Biochemist: The target is C-type lectin domain family 17, member A-like, from Cypriniformes, possibly just one domain: MDGWRCYQSTLYYISSEEKNWSESKQDCSKRGANLTIINSNEEQDFFKTHDNVWIGLNNMEGTWKWVDGSPLTLSFWASGEPDGAKECVVTSEWKTLPCSSTFKWTCERKPSIEIKNL

The starting binder is a nanobody, numbered sequentially rather than by an antibody scheme: EVQLVESGGGLVQTGDSLRLSCAASGSTSDILLYAWFRQAPGKQRELVARVFNGGETNYADFAKVRFTISRDTAKQTVYLQMSSLRPEDTAVYYCAVEDFSRVYWGQGTQVTVSS

A model of the two together, with the target as the first chain:
């Protein structure tokens, strides 16, 4: 079932529909979010039960970059990945796939209402 | 559109408890979190506590011990239970909700704590 969930003060949307990567990115933008950026072990563990879900990582410009333009630093590639001929990435262990393939997707955003930490 | 109505404010004494309520109505199906803010005279509005639709809560440092945020999901209502009130808790308390596109605000309810 689709919907928004909170994990570690980030809001995640996981779709019940399937779309290609670009359409998934567009859907996240319409929701005020981005395709999910995974940048910690805890965040990766949160998605371990969600196989074949698009995340915001691609190699379309010749290097692995997140949808916010940040470079890939922490990665969770499955054995034998990445395949440089396939430019988009799914969970759970990261696998590369053609961006034209259709899968469920995950969006993230921070709440606008924030607790400032000391 | 979401409409928020706060209630439960008033004049109380130091050490008293008070429970604030905020009823949400309108397009409430997409609400992701509820929050309480407060604004003392001459100060900026500050977050007191928030609760996500999945139940996760977070508190400002000043509120962690004395205040509790909770929800009644059937009534679309969020509460702030305040205990051991002090004069520095005197403020207008605002309910806020966030859906996936906007933050909505109530009109506020005054809490005045006398010494």
């Amino acid at each position: 079932m689709d919907g928004w969930r909170c994990y570690q003060s980030t809001l995640y949307y996981i779709s019940s529909e399937e779309k290609n990567w670009s359409e998934s990115k567009q859907d996240c933008s319409k929701r005020g979010a981005n395709l999910t950026i995974i940048n910690s072990n805890e965040e990766q563990d949160f998605f371990k039960t969600h196989d074949n879900v698009w995340i915001g990582l691609n190699n379309m410009e010749g290097t692995w970059k997140w949808v916010d333009g940040s470079p890939l630093t922490l990665s969770f590639w499955a054995s034998g990945e990445p395949d440089g001929a396939k430019e988009c990435v799914v969970t759970s262990e990261w696998k590369t796939l053609p961006c034209s393939s259709t899968f469920k997707w995950t969006c993230e955003r921070k709440p606008s209402i924030e607790i400032k930490n000391l | 559109e979401v409409q928020l109505v706060e209630s439960g404010g008033g004049l109380v004494q130091t050490g008293d408890s008070l429970r604030l309520s905020c009823a949400a109505s309108g397009s409430t199906s997409d609400i992701l979190l509820y929050a309480w803010f407060r604004q003392a005279p001459g100060k900026q509005r500050e977050l007191v506590a928030r609760v996500f639709n999945g139940g996760e809560t977070n508190y400002a440092d000043f509120a962690k011990v004395r205040f509790t945020i909770s929800r009644d999901t059937a009534k679309q209502t969020v509460y702030l239970q305040m205990s051991s009130l002090r004069p520095e808790d005197t403020a207008v308390y605002y309910c806020a909700v966030e859906d996936f596109s906007r933050v909505y605000w109530g009109q506020g309810t005054q809490v005045t704590v006398s010494s």

What does the site look like?

Structural biologist: It joins the two ends of the target chain. Near the beginning lie W4, R5, C6 and L11; near the end, R109 leads into a loop containing P111, S112, I113 and I115. A helix alongside carries R31. Every structure and binding outcome here is a prediction, with no measured affinity behind it.

Biochemist: The first trial changes the binder's CDR2: F to H at position 52 and E to N at position 56. Does it bind less or more avidly than the start?

Structural biologist: Far less avidly, by prediction. F52 rests against the target's C6, L11 and P111, while E56 touches C6 and hydrogen-bonds to S9. The variant cannot be placed reliably. Lost hydrophobic contact could matter, but neither replacement can be singled out.

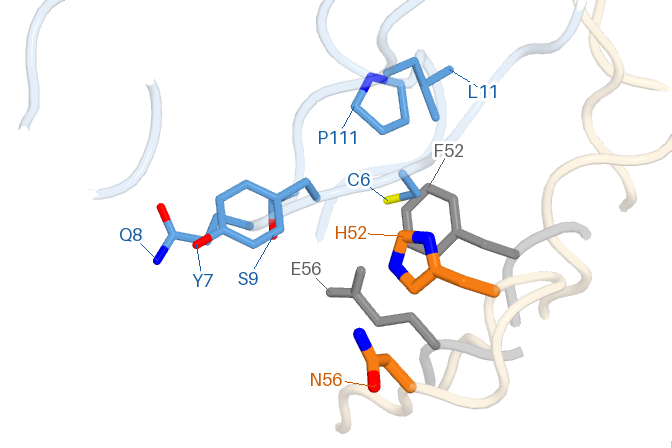
F52H and E56N near target C6, S9, L11 and P111, with old side chains gray, new ones orange and target residues blue. Throughout, dashed lines are the polar contacts of just the one model drawn; the text counts only contacts that most of the models share.

Biochemist: Does F to L at position 100, in CDR3, hurt or help?

Structural biologist: It helps predicted binding, giving the best design so far. F100 contacts the target's W4. Leucine keeps that contact, reaches R109 and takes over the backbone hydrogen bond to R109 from the binder's D99. A smaller, flexible side chain may let the loop settle better.

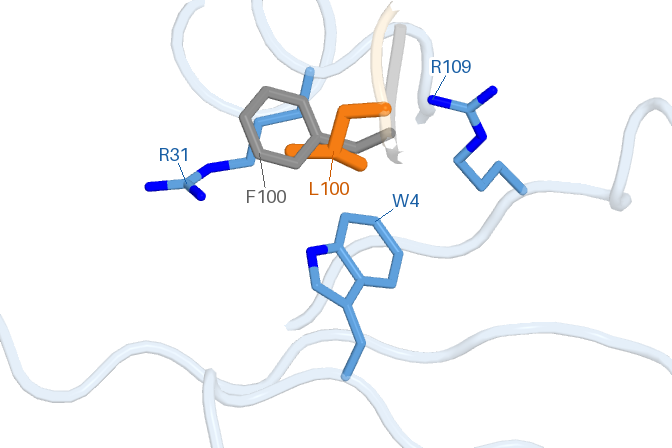
F100L with target W4, R31 and R109.

Biochemist: With L100 carried forward, is L to I at position 33, in CDR1, neutral?

Structural biologist: No, it is predicted to be detrimental. Both residues touch the target's P111 and I113, and neighbouring contacts are both gained and lost, so the contacts offer no clear explanation. Branching nearer the backbone may fit less comfortably.

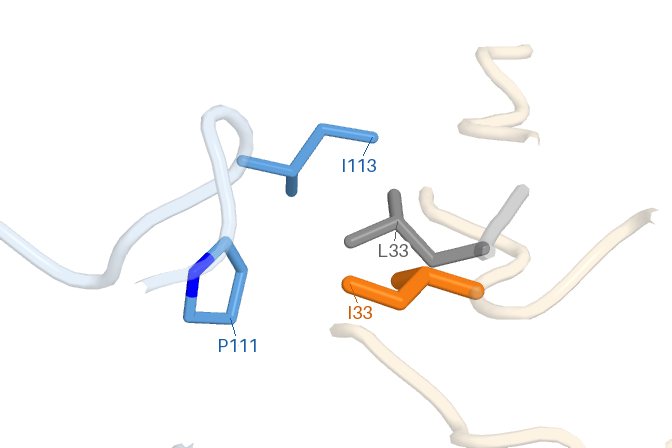
L33I with target P111 and I113.

Biochemist: True or false: F to L at position 52 changes binding very little.

Structural biologist: False; computed binding deteriorates. Leucine still meets the target's C6 and L11 but no longer reaches P111, although the binder's L32 picks up R109. The broad aromatic ring probably covers this hydrophobic patch better.

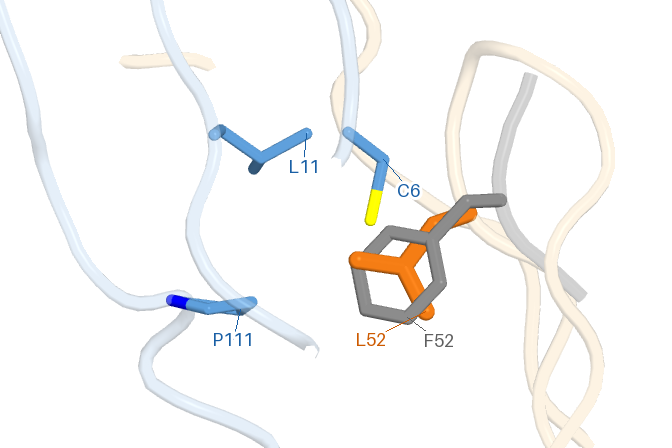
F52L with target C6, L11 and P111.

Biochemist: Does D to K at position 30, in CDR1, improve on the best design so far?

Structural biologist: No, predicted binding declines. Neither residue makes a lasting target contact, and the binder's L47 loses touch with the target's I113. Direct contacts explain little, though the charge reversal could be unfavorable near the target's arginines.

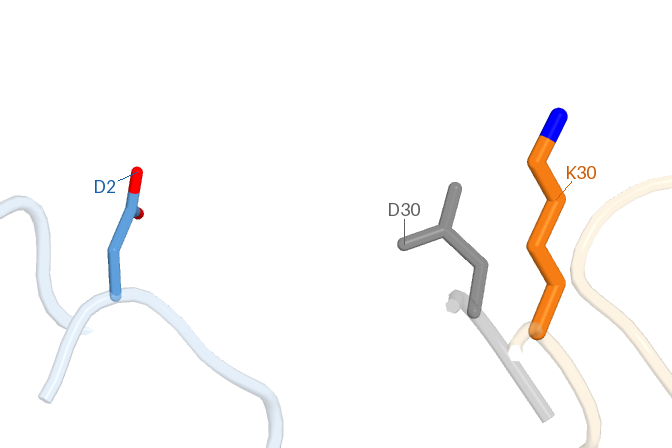
D30K with target D2.

Biochemist: Claim: with E to N at position 98, in CDR3, binding stays about equal. True or false?

Structural biologist: False; the variant is predicted to bind far worse. E98 forms a salt bridge with the target's R109, lies against P111 and S112, and hydrogen-bonds to S112 and the backbone of S112 and I113. Shorter, uncharged asparagine probably cannot sustain that network, and no dependable binding arrangement emerges.

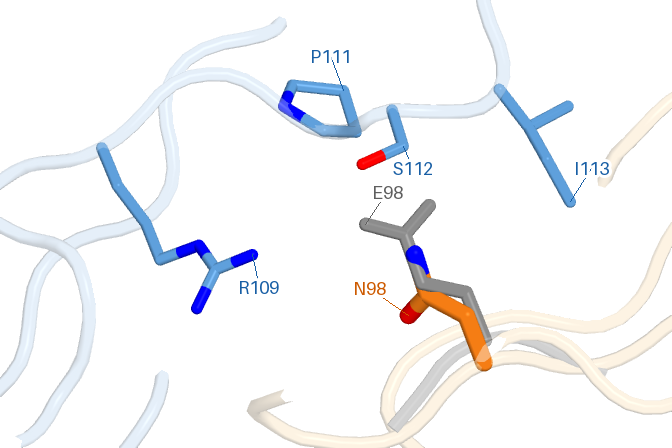
E98N, laid onto the earlier design's pose, with target R109, P111, S112 and I113.

Biochemist: With E to W at position 56, is binding less or more avid?

Structural biologist: Much less avid, in the prediction. In the best design so far, E56 only grazes the target from C6 to S9, yet with tryptophan the binder's placement becomes uncertain. A bulky ring may be hard to accommodate at this polar edge.

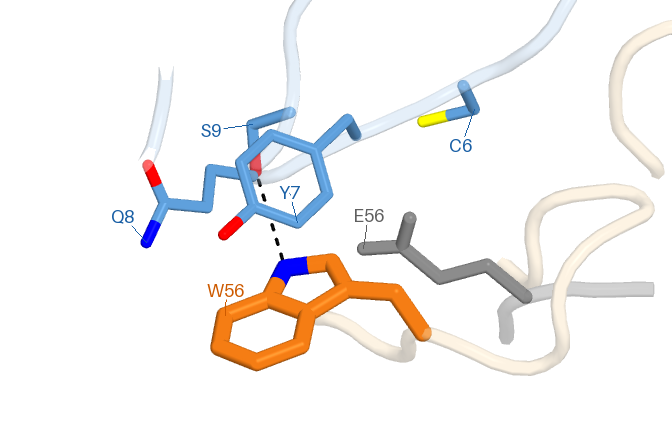
E56W with target C6, Y7, Q8 and S9.

Biochemist: Does Y to F at position 59, in CDR2, hurt or help?

Structural biologist: Neither; predicted binding is about the same, so Y59 stays. Either ring merely brushes the target's I115, suggesting that the hydroxyl contributes little here.

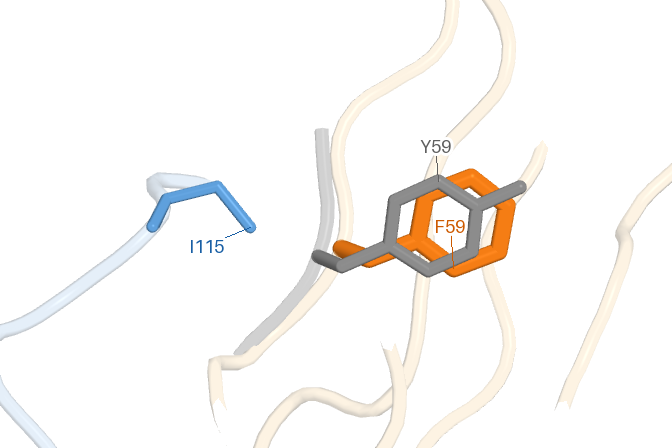
Y59F with target I115.

Biochemist: Is L to V at position 33 a neutral change?

Structural biologist: No, it is computed to be severely detrimental. L33 sits against the target's P111 and I113, whereas the valine variant has no trustworthy placement. Valine branches early, like isoleucine, and is smaller too, so this spot seems to need both leucine's shape and its reach.

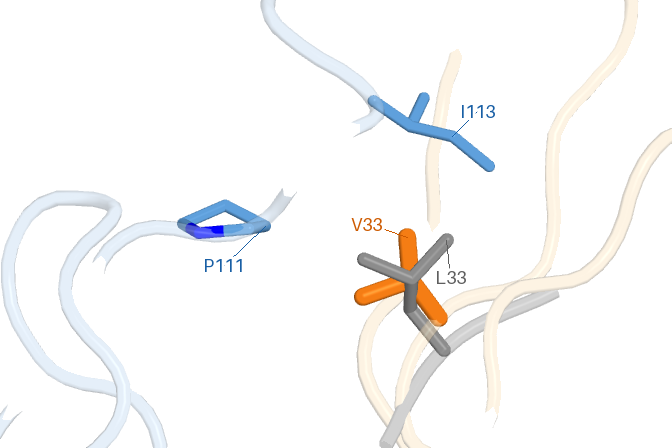
L33V with target P111 and I113.

Biochemist: True or false: V to L at position 103, in CDR3, makes little difference.

Structural biologist: False; predicted binding deteriorates sharply. Both side chains touch the target's I113, so the contacts don't account for the drop. Extra length might crowd the binder residues around I113.

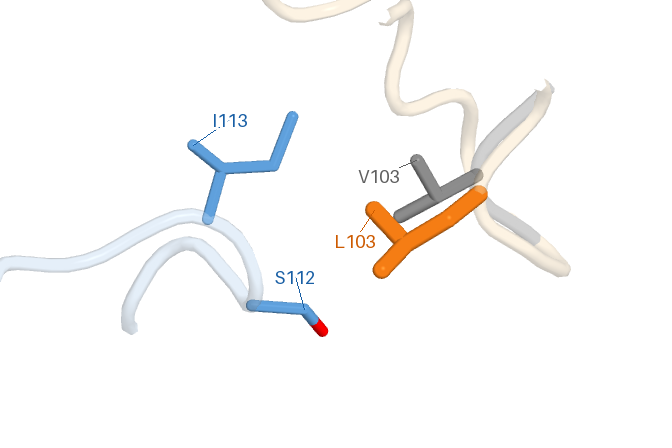
V103L with target S112 and I113.

Biochemist: Does D to R at position 30 improve binding?

Structural biologist: No, modelled binding declines. Unlike aspartate, which has no stable partner, arginine forms a salt bridge with the target's D2, and the binder's E98 gains contact with I113. A new salt bridge is no guarantee: with lysine also losing, positive charge seems poorly suited here.

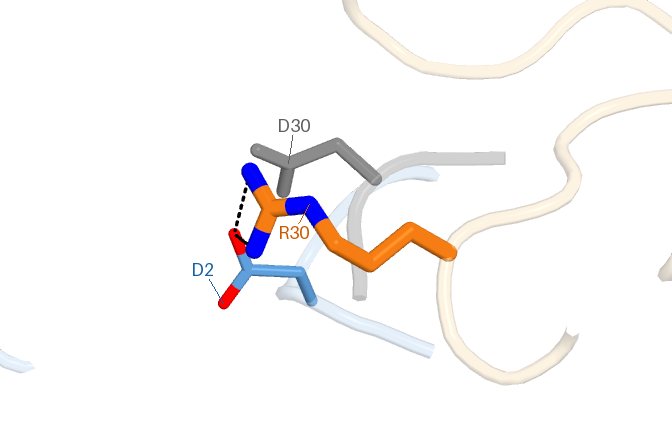
D30R with target D2.

Biochemist: Claim: R to V at position 50, in CDR2, binds about as well as the best design so far.

Structural biologist: True, about equally by prediction, and R50 stays. Arginine hydrogen-bonds to the target's S9 and I113 backbone and leans on I115; valine only skims I115. The binder shifts, losing some contacts with P111 and I113 but gaining others with R109, I115 and L118, which may compensate.

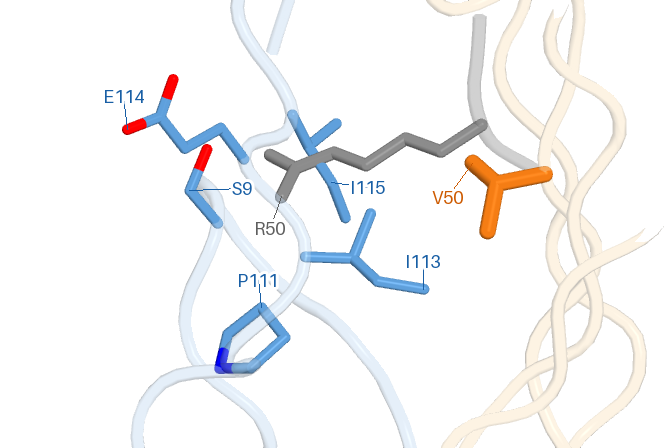
R50V with target S9, P111, I113, E114 and I115.

Biochemist: This trial pairs D to E at position 30 with N to S at position 53, in CDR2. Less or more avid binding?

Structural biologist: More avid, as predicted, making this the best design so far. E30 forms a salt bridge with the target's R31, plausibly through its extra length. N53 lightly touches the target's M1, and S53 instead grazes W4. The binder's G54 gains a backbone-to-backbone hydrogen bond with W4, and E56 meets R5, though the L33 contact with P111 and the R50 bond to S9 disappear. Neither replacement can take the credit alone.

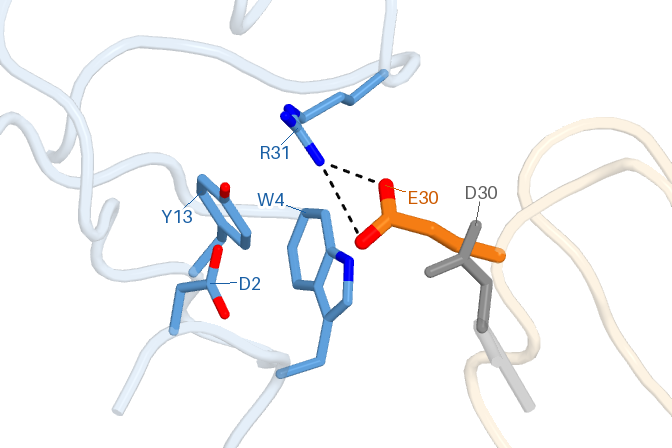
D30E with target D2, W4, Y13 and R31.

Biochemist: With E30 and S53 carried forward, does F to R at position 52 hurt or help?

Structural biologist: It hurts predicted binding badly. Phenylalanine covers the target's C6, L11 and P111, while the arginine variant finds no convincing position. A charged group presumably suits that greasy patch poorly.

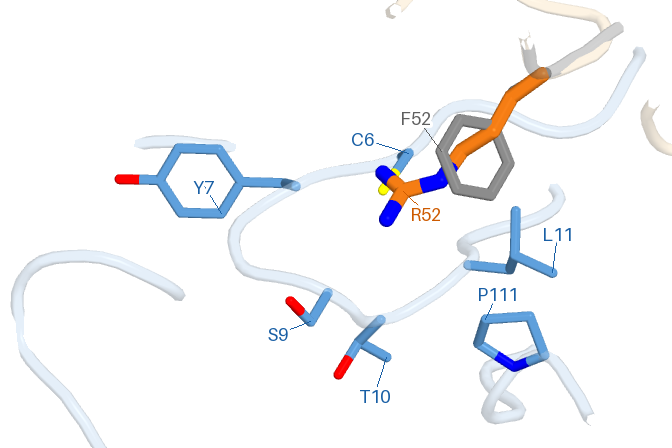
F52R, laid onto the earlier design's pose, with target C6, S9, L11 and P111.

Biochemist: Are E to Y at position 30 and A to G at position 35, both in CDR1, neutral together?

Structural biologist: No, the pair is predicted to be detrimental. Tyrosine trades the salt bridge with the target's R31 for contact with W4, and glycine lacks the methyl that alanine sets against I113. The binder also loses the G54 bond to W4 and the L100 contact with R31. Either replacement could be responsible.

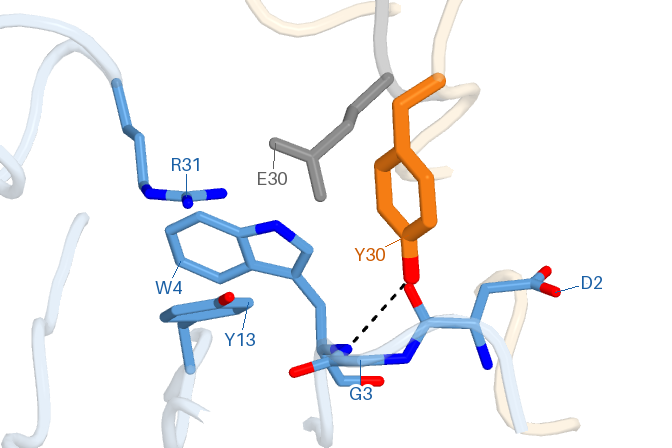
E30Y with target D2, W4, Y13 and R31.

Biochemist: True or false: E to D at position 56 changes binding very little.

Structural biologist: False; predicted binding improves, and this becomes the best design so far. Aspartate preserves glutamate's contact and salt bridge with the target's R5 and adds a hydrogen bond to the C6 backbone. The shorter chain appears to position its carboxylate for both partners. Elsewhere, the binder's R50 gains contact with I113 while L100 leaves W4.

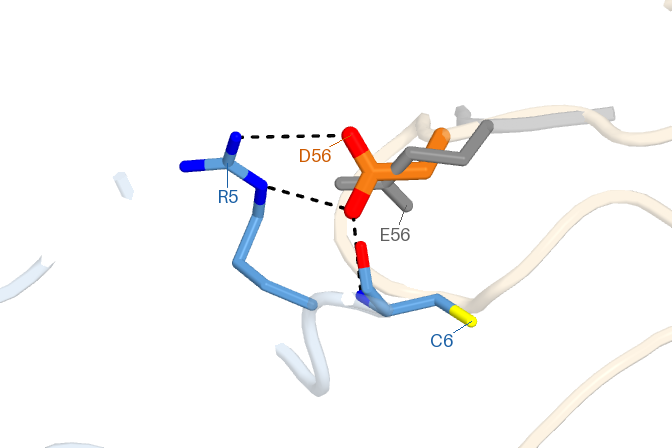
E56D with target R5 and C6.

Biochemist: Keeping D56, does G to T at position 54, in CDR2, plus L to T at position 100 improve binding?

Structural biologist: No, computed binding declines steeply. T54 touches the target's W4, R5 and C6 but lacks glycine's backbone hydrogen bond to W4, and the binder's S53 loses its own bond to W4. T100 retains leucine's contact with R31 and backbone bond to R109. Disturbed backbone pairing is a plausible cause, but the two replacements are not separated.

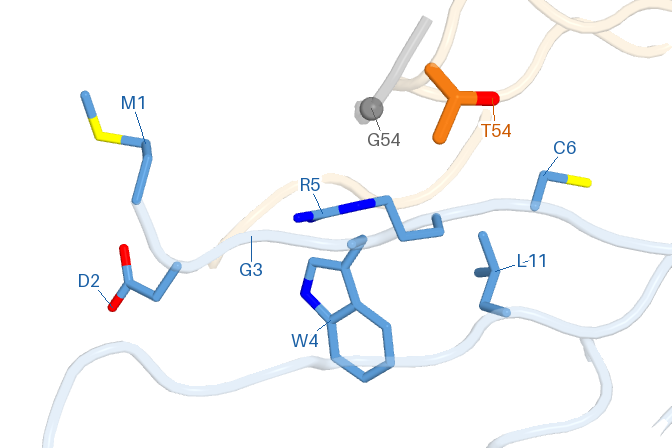
G54T with target W4, R5, C6 and L11.

Biochemist: Which design is best overall?

Structural biologist: The one combining D to E at position 30, N to S at 53, E to D at 56 and F to L at 100. It is predicted to bind far better than the start, with a confidently modelled interface: EVQLVESGGGLVQTGDSLRLSCAASGSTSEILLYAWFRQAPGKQRELVARVFSGGDTNYADFAKVRFTISRDTAKQTVYLQMSSLRPEDTAVYYCAVEDLSRVYWGQGTQVTVSS

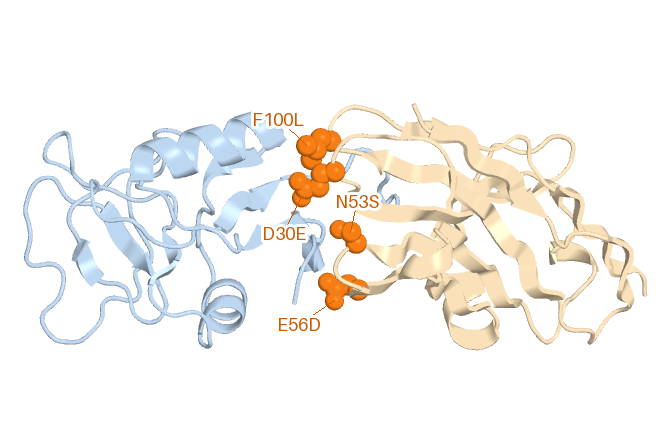
The whole final complex, with the target pale blue, the binder pale orange and side chains that differ from the start as orange spheres.

Biochemist: What does this target want from a binder?

Structural biologist: The predictions favor a closely fitted hydrophobic surface with acidic residues around it. The binder's L33, A35, F37, L47 and V103 gather around the target's I113, with leucine preferred at 33 and valine at 103. Aromatic F52 covers C6 and L11, joined by L32 against W4 and L11, and leucine beats phenylalanine at 100.

Among the polar positions, the favored binder has E98 bonding to the target's S112 and I113, and short, acidic D56 pairing with R5 and the C6 backbone. E30 facing R31 and small S53 are favored as a pair, and G54 bonds to the W4 backbone. Positions 50 and 59 tolerate the alternatives tried.

The predictions argue against positive charge at 30 or 52, early branching at 33, a smaller side chain at 52, tryptophan at 56, asparagine at 98 and extra length at 103. Around the target's I113 especially, swapping one hydrophobic residue for another can be costly.